User: The target is a bAvd-like domain-containing protein: MQQDFKLLQKTYDMILYGNICLQQFPKHEKHVLAADIRKSMYKLLELIVRANKKYYKKTTLEEIDIEIDVLRNLIRLSADSQLRYLPIKKYENWSKMLNEIGKMLGGWIKRTNN
The starting nanobody, numbered sequentially along its chain, is: QVQLVETGGGLVQPGGSLRLSCTASGFTFSDYHMNWVRQAPGKGLEWLSLIMKNGIVTSYADSVKGRFTISRDNAKNTLYLQMNSLQPDDTAVYFCARQKPLQVGLNVDAFDHWGQGTQVTVSS

Reply: The structures and binding effects here come from a prediction model, so they are plausible estimates rather than measurements.

User: What do the nanobody substitutions L50Y and L102N do?

Reply: The mutant comes out far behind the starting design in the prediction. In that parent, CDR3 residue L102 rests against target L8, Q9 and Y12, while CDR2 residue L50 grazes target L16 and I20. The mutant cannot be placed reliably. Polar asparagine may suit its patch poorly, or tyrosine may be too bulky, but their effects cannot be separated.

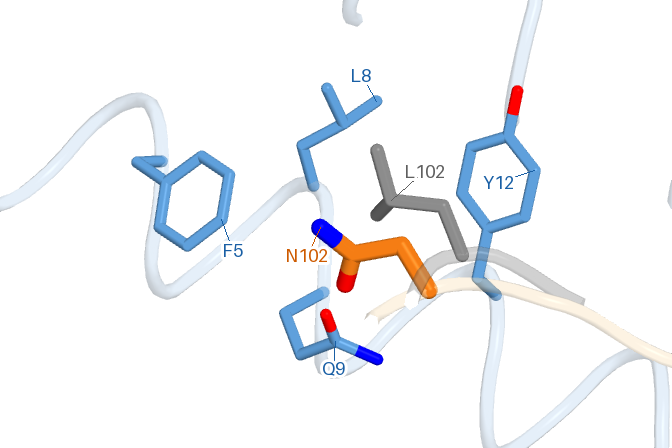
L102N overlaid on the parent's pose, with the old side chain gray, the new one orange and target F5, L8, Q9 and Y12 blue. Here and below, any dashes link polar atoms that lie close in one sampled model; a bond that most other predictions lack is treated as absent in the text.

User: What about M52Y with V104N?

Reply: Predicted affinity falls sharply. The parent's M52, in CDR2, lies against target D13, Y17 and M97, and its V104, in CDR3, meets target Y12 and I15. With a rigid ring replacing flexible methionine and an amide replacing nonpolar valine, the model finds no convincing arrangement. Either change could spoil the fit.

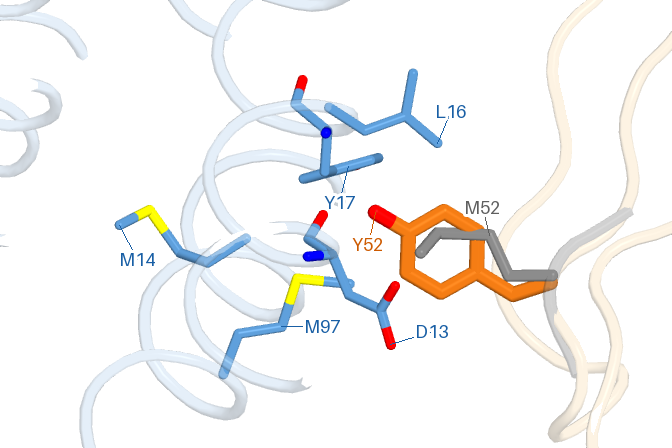
M52Y overlaid on the parent's pose, near target D13, L16, Y17 and M97.

User: And H33F, P101A and L102H together?

Reply: This mutant is much less likely to bind, by the model. In the parent, CDR1 residue H33 hydrogen-bonds to target D13, P101 brushes target Q9, and L102 covers the neighboring patch. Phenylalanine cannot make that hydrogen bond, which may contribute, although the mutant's placement is too uncertain to reveal its contacts.

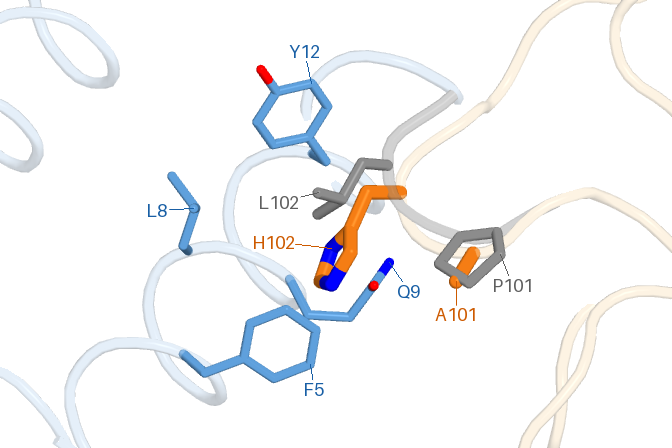
L102H and P101A overlaid on the parent's pose, beside target F5, L8, Q9 and Y12.

User: What does L102G do alone?

Reply: The modelled interaction gets weaker. Leucine reaches target L8, Q9 and Y12, whereas glycine only skims Y12. Removing the side chain probably costs nonpolar contact, and glycine may also loosen CDR3.

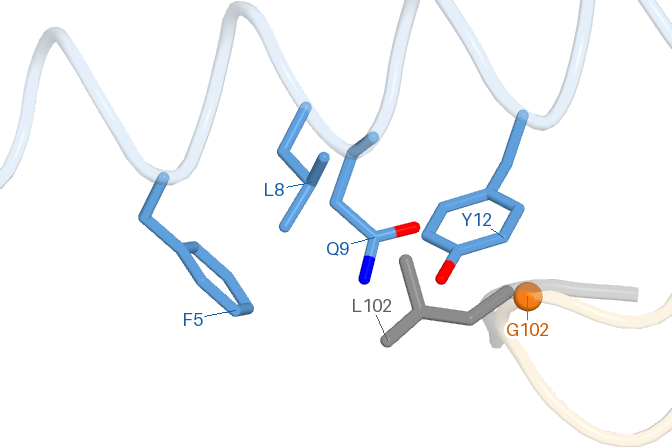
L102G beside target F5, L8, Q9 and Y12.

User: How do L102R, Q103R and V104Q fare?

Reply: They fall far behind in the prediction, with no dependable binding geometry. The parent's L102 and V104 both lean on target Y12, while its Q103 lightly touches target Y12 and L16. Long charged or polar side chains are costly to shield from water, so they plausibly suit this largely nonpolar surface poorly.

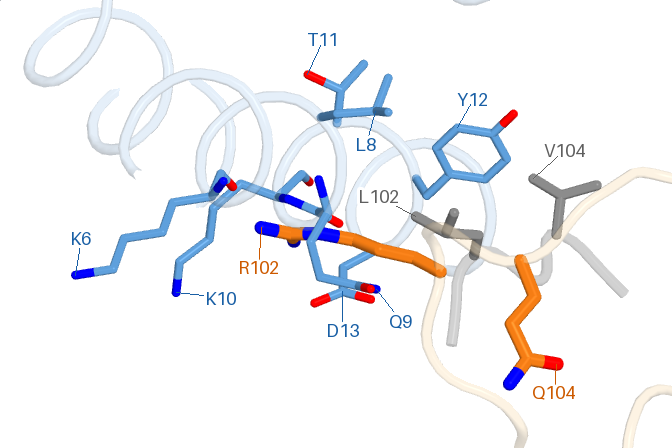
L102R and V104Q overlaid on the parent's pose, near target L8, Q9, Y12 and D13.

User: How do K100H, L102F and Q103S fare?

Reply: Predicted affinity rises, and this mutant becomes the parent. Binder F102 keeps leucine's contact with target Y12 and meets F5 in place of L8 and Q9, forming an aromatic cluster. The backbone of binder P101 also gains a hydrogen bond to target Q9. Binder position 100 has no lasting contact before or after, and S103 stays as peripheral as glutamine. The gain could reflect ring packing, loop shape or both.

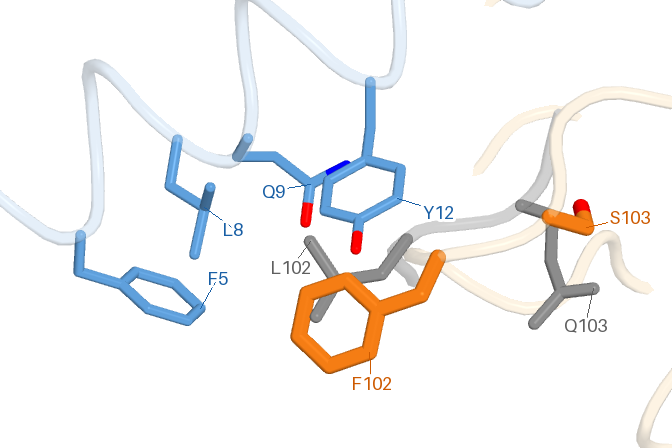
L102F and Q103S with target F5, L8, Q9 and Y12.

User: What happens with V104F and G105W?

Reply: The mutant comes out behind its parent in the prediction. Binder F104 retains valine's contacts with target Y12 and I15 and its backbone hydrogen bond to N19, and additionally reaches Y42. Binder W105, like glycine, only grazes target L16. The contacts don't explain the loss, though two large rings may strain the loop.

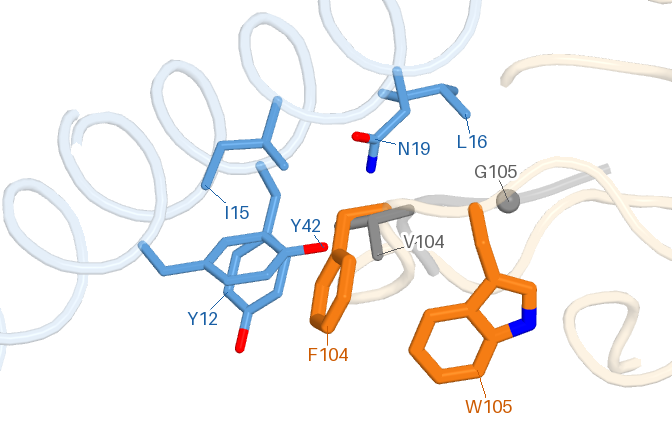
V104F and G105W among target Y12, I15, L16, N19 and Y42.

User: And F111L?

Reply: The modelled interaction gets stronger, so F111L is carried forward. Neither side chain at this CDR3 position stays in touch with the target. Elsewhere, binder L50 settles against target L16, and binder M52 gains target L16 and I20. The effect seems indirect, perhaps because the smaller residue lets the loops sit differently against the target helix.

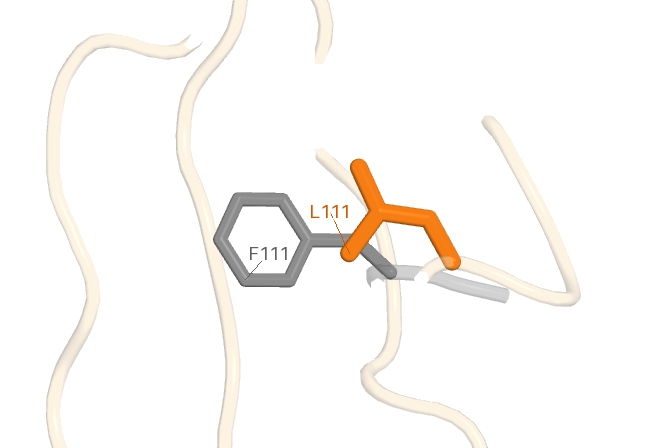
F111L, with no target residue close enough to be drawn.

User: What about L50D, F102L and G105L?

Reply: By the model, binding becomes far less likely, and no trustworthy pose emerges. The parent's L50 contacts target L16, its G105 skims the same residue, and its F102 meets target F5, L8 and Y12. Leucine at 102 is compatible with a pose in the starting design, so suspicion falls more on burying aspartate's charge at 50 or adding bulk at 105.

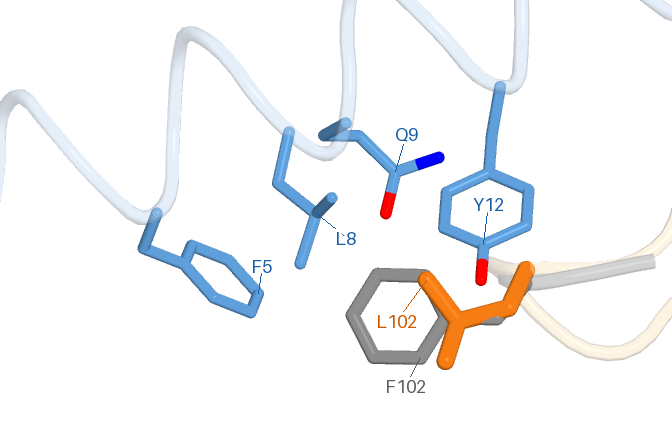
F102L overlaid on the parent's pose, beside target F5, L8, Q9 and Y12.

User: What do K53R, V57F and P101E do?

Reply: Predicted affinity stays about level, and the parent is retained. Binder R53 preserves lysine's salt bridge to target D13 and adds contact with Q9, while binder F57 extends from target Y17 to N93 and M97. However, binder E101 loses the backbone hydrogen bond to target Q9 and merely brushes F5, and binder F102 loses target L8. Gains and losses may cancel.

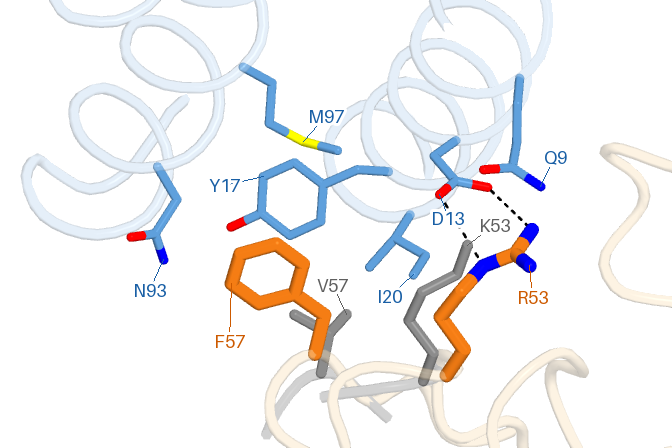
V57F and K53R with target Q9, D13, Y17, N93 and M97.

User: And V57T with G105T?

Reply: This pair comes out ahead in the prediction and joins the parent. Binder T57 keeps valine's contact with target Y17 and adds I20, while binder T105 still only grazes target L16. Binder F102 gains target Q9, and binder L106 loses target Q23. Threonine has valine's branched shape but carries a hydroxyl, which may suit a partly exposed site, although either substitution could be responsible.

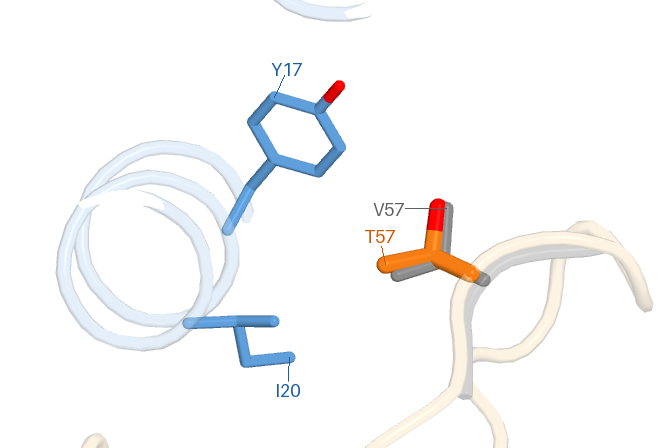
V57T beside target Y17 and I20.

User: What comes of N54D and V108P?

Reply: The modelled interaction is essentially unchanged, and neither is kept. Both binder positions lack persistent target contacts before and after, which may explain why they accept a charge and a proline. Binder L106 loses its contact with target I20 at no evident net cost.

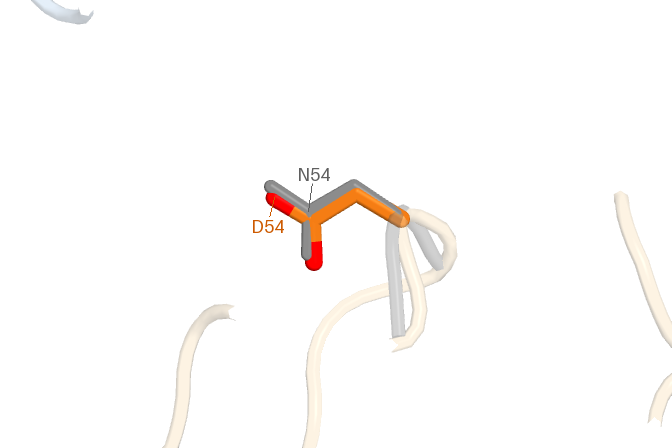
N54D, with no target residue near enough to be drawn.

User: What does F102A do alone?

Reply: The mutant is about as likely to bind as the parent, by the model, and F102 stays. Phenylalanine touches target F5, Q9 and Y12, while alanine keeps only Y12. The ring thus looks dispensable here, which cautions against crediting it for the earlier gain. Glycine's loss, in a different parent, suggests that some contact with target Y12 or a less flexible backbone matters more than size.

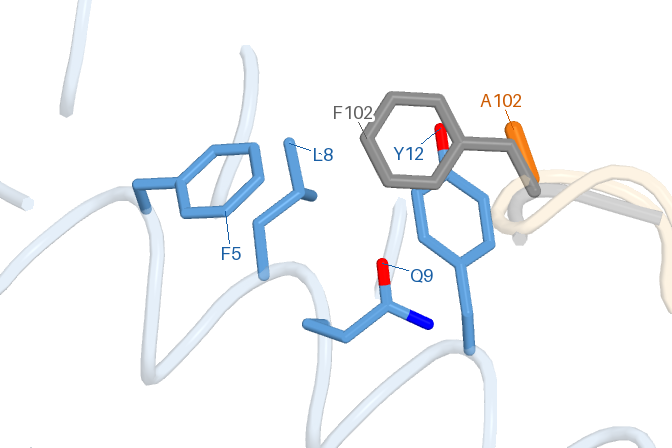
F102A beside target F5, L8, Q9 and Y12.

User: How about T58M, P101Y and T105W?

Reply: Predicted affinity falls. Binder Y101 lies against target F5 and Q9, and hydrogen-bonds to Q9 as proline's backbone does in the parent. Binder position 58 still skims target I20, and W105 extends a faint contact with target L16 to N19 and Y42. Binder M52 and L106 gain target D13 and Q23, respectively, so the contacts offer no clear cause. Both mutants containing W105 fall behind, but neither isolates it.

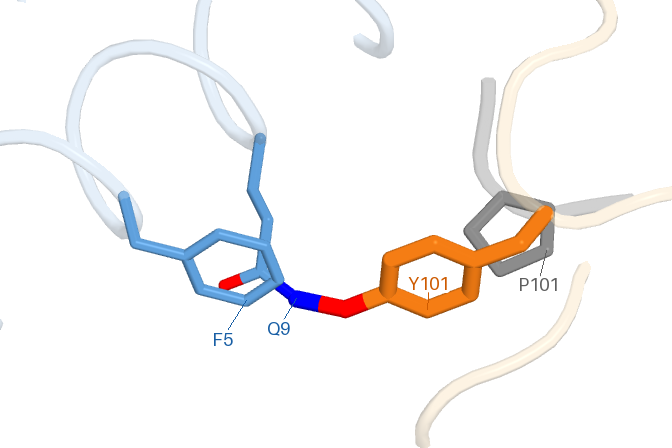
P101Y beside target F5 and Q9.

User: And S59E?

Reply: The modelled interaction weakens. Binder S59, in CDR2, touches target I20 and hydrogen-bonds to Q23. Glutamate keeps I20 but trades that bond for a salt bridge to target K90. Binder M52 shifts from target L16 and I20 toward D13 and M97, binder T57 loses target I20, and binder H33 adds packing against target D13. The new charge pair apparently fails to repay the lost hydrogen bond and nonpolar contacts.

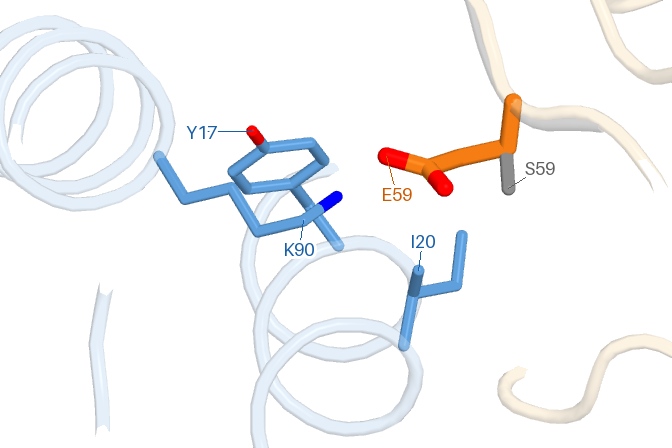
S59E near target Y17, I20 and K90, with the parent overlaid on the mutant's pose.

User: What happens with V104L and L106Y?

Reply: The mutant lands far behind in the prediction. Binder L104 keeps valine's contacts and adds target Y42 and L45. Binder Y106 keeps target I20, adds L16 and hydrogen-bonds to Q23. Meanwhile, binder S59 loses its own bond to target Q23, binder M52 loses target L16, and binder F102 loses target Q9. The larger side chains may win their contacts by displacing their neighbors.

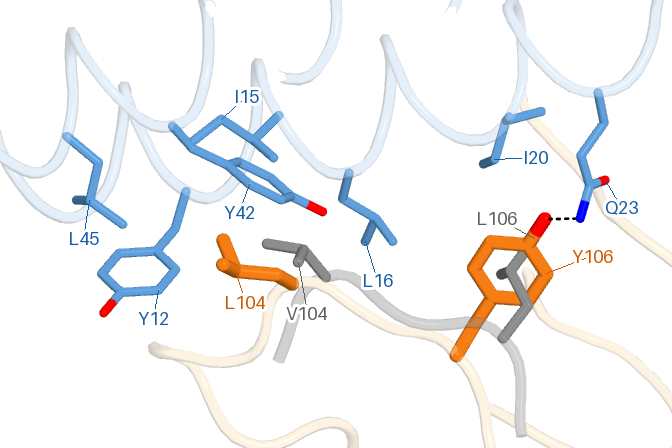
V104L and L106Y among target Y12, I15, L16, I20, Q23, Y42 and L45.

User: What does H33L do?

Reply: Predicted affinity drops steeply. Binder H33 hydrogen-bonds to target D13 and rests against L16, whereas leucine scarcely reaches either. Binder M52 and T57 slip off target I20 toward M97 and N93, respectively, and target L16 exchanges binder M52 for binder Q99. Leucine offers aspartate no polar partner, so histidine's bond probably helps hold the surrounding interface in register.

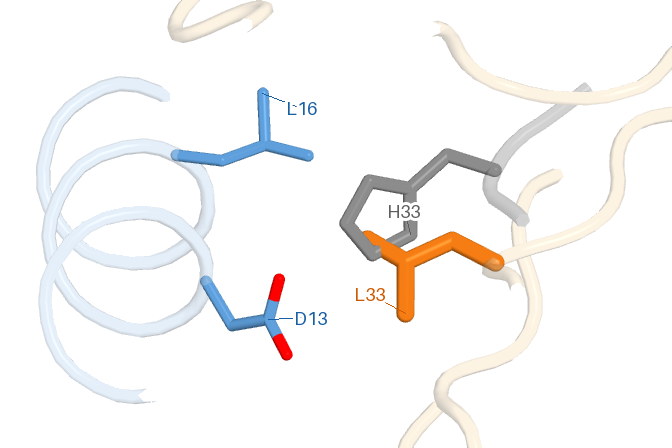
H33L beside target D13 and L16.

User: Which design is best overall?

Reply: The parent carrying V57T, K100H, L102F, Q103S, G105T and F111L comes out far ahead of the start in the prediction, with a confidently modelled interface. Its sequence is: QVQLVETGGGLVQPGGSLRLSCTASGFTFSDYHMNWVRQAPGKGLEWLSLIMKNGITTSYADSVKGRFTISRDNAKNTLYLQMNSLQPDDTAVYFCARQHPFSVTLNVDALDHWGQGTQVTVSS

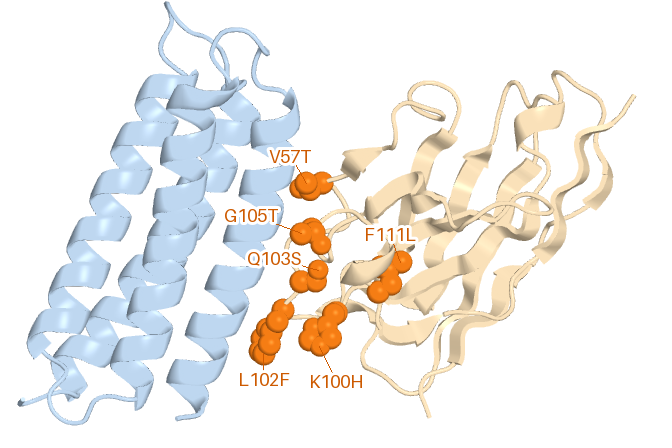
The final complex, with the target pale blue, the binder pale orange and side chains that differ from the start as orange spheres.

User: What does this target want from a binder?

Reply: The predictions favor moderately sized, mostly nonpolar side chains along the target's helical face of Y12, I15, L16, Y17 and I20. Binder M52, T57, V104 and L106 cover that face. Binder position 102 appears to need a nonpolar contact with target Y12, which either alanine or phenylalanine can supply. Away from the contact surface, leucine is favored over phenylalanine at binder position 111.

They also favor well-placed polar partners. Binder H33 hydrogen-bonds to target D13, a positive side chain at binder position 53 pairs with the same aspartate, and the small binder S59 bonds to target Q23. The backbone at binder P101 and V104 engages target Q9 and N19.

The predictions argue against leucine at binder position 33, glutamate at 59 and glycine at 102. With less certainty, because the substitutions come in combinations, they disfavor polar or charged residues at 50, 102 and 104, and large additions of bulk at 104 to 106. Extra contacts alone do not ensure higher predicted affinity, particularly when they come at the expense of the packing around target L16 and I20.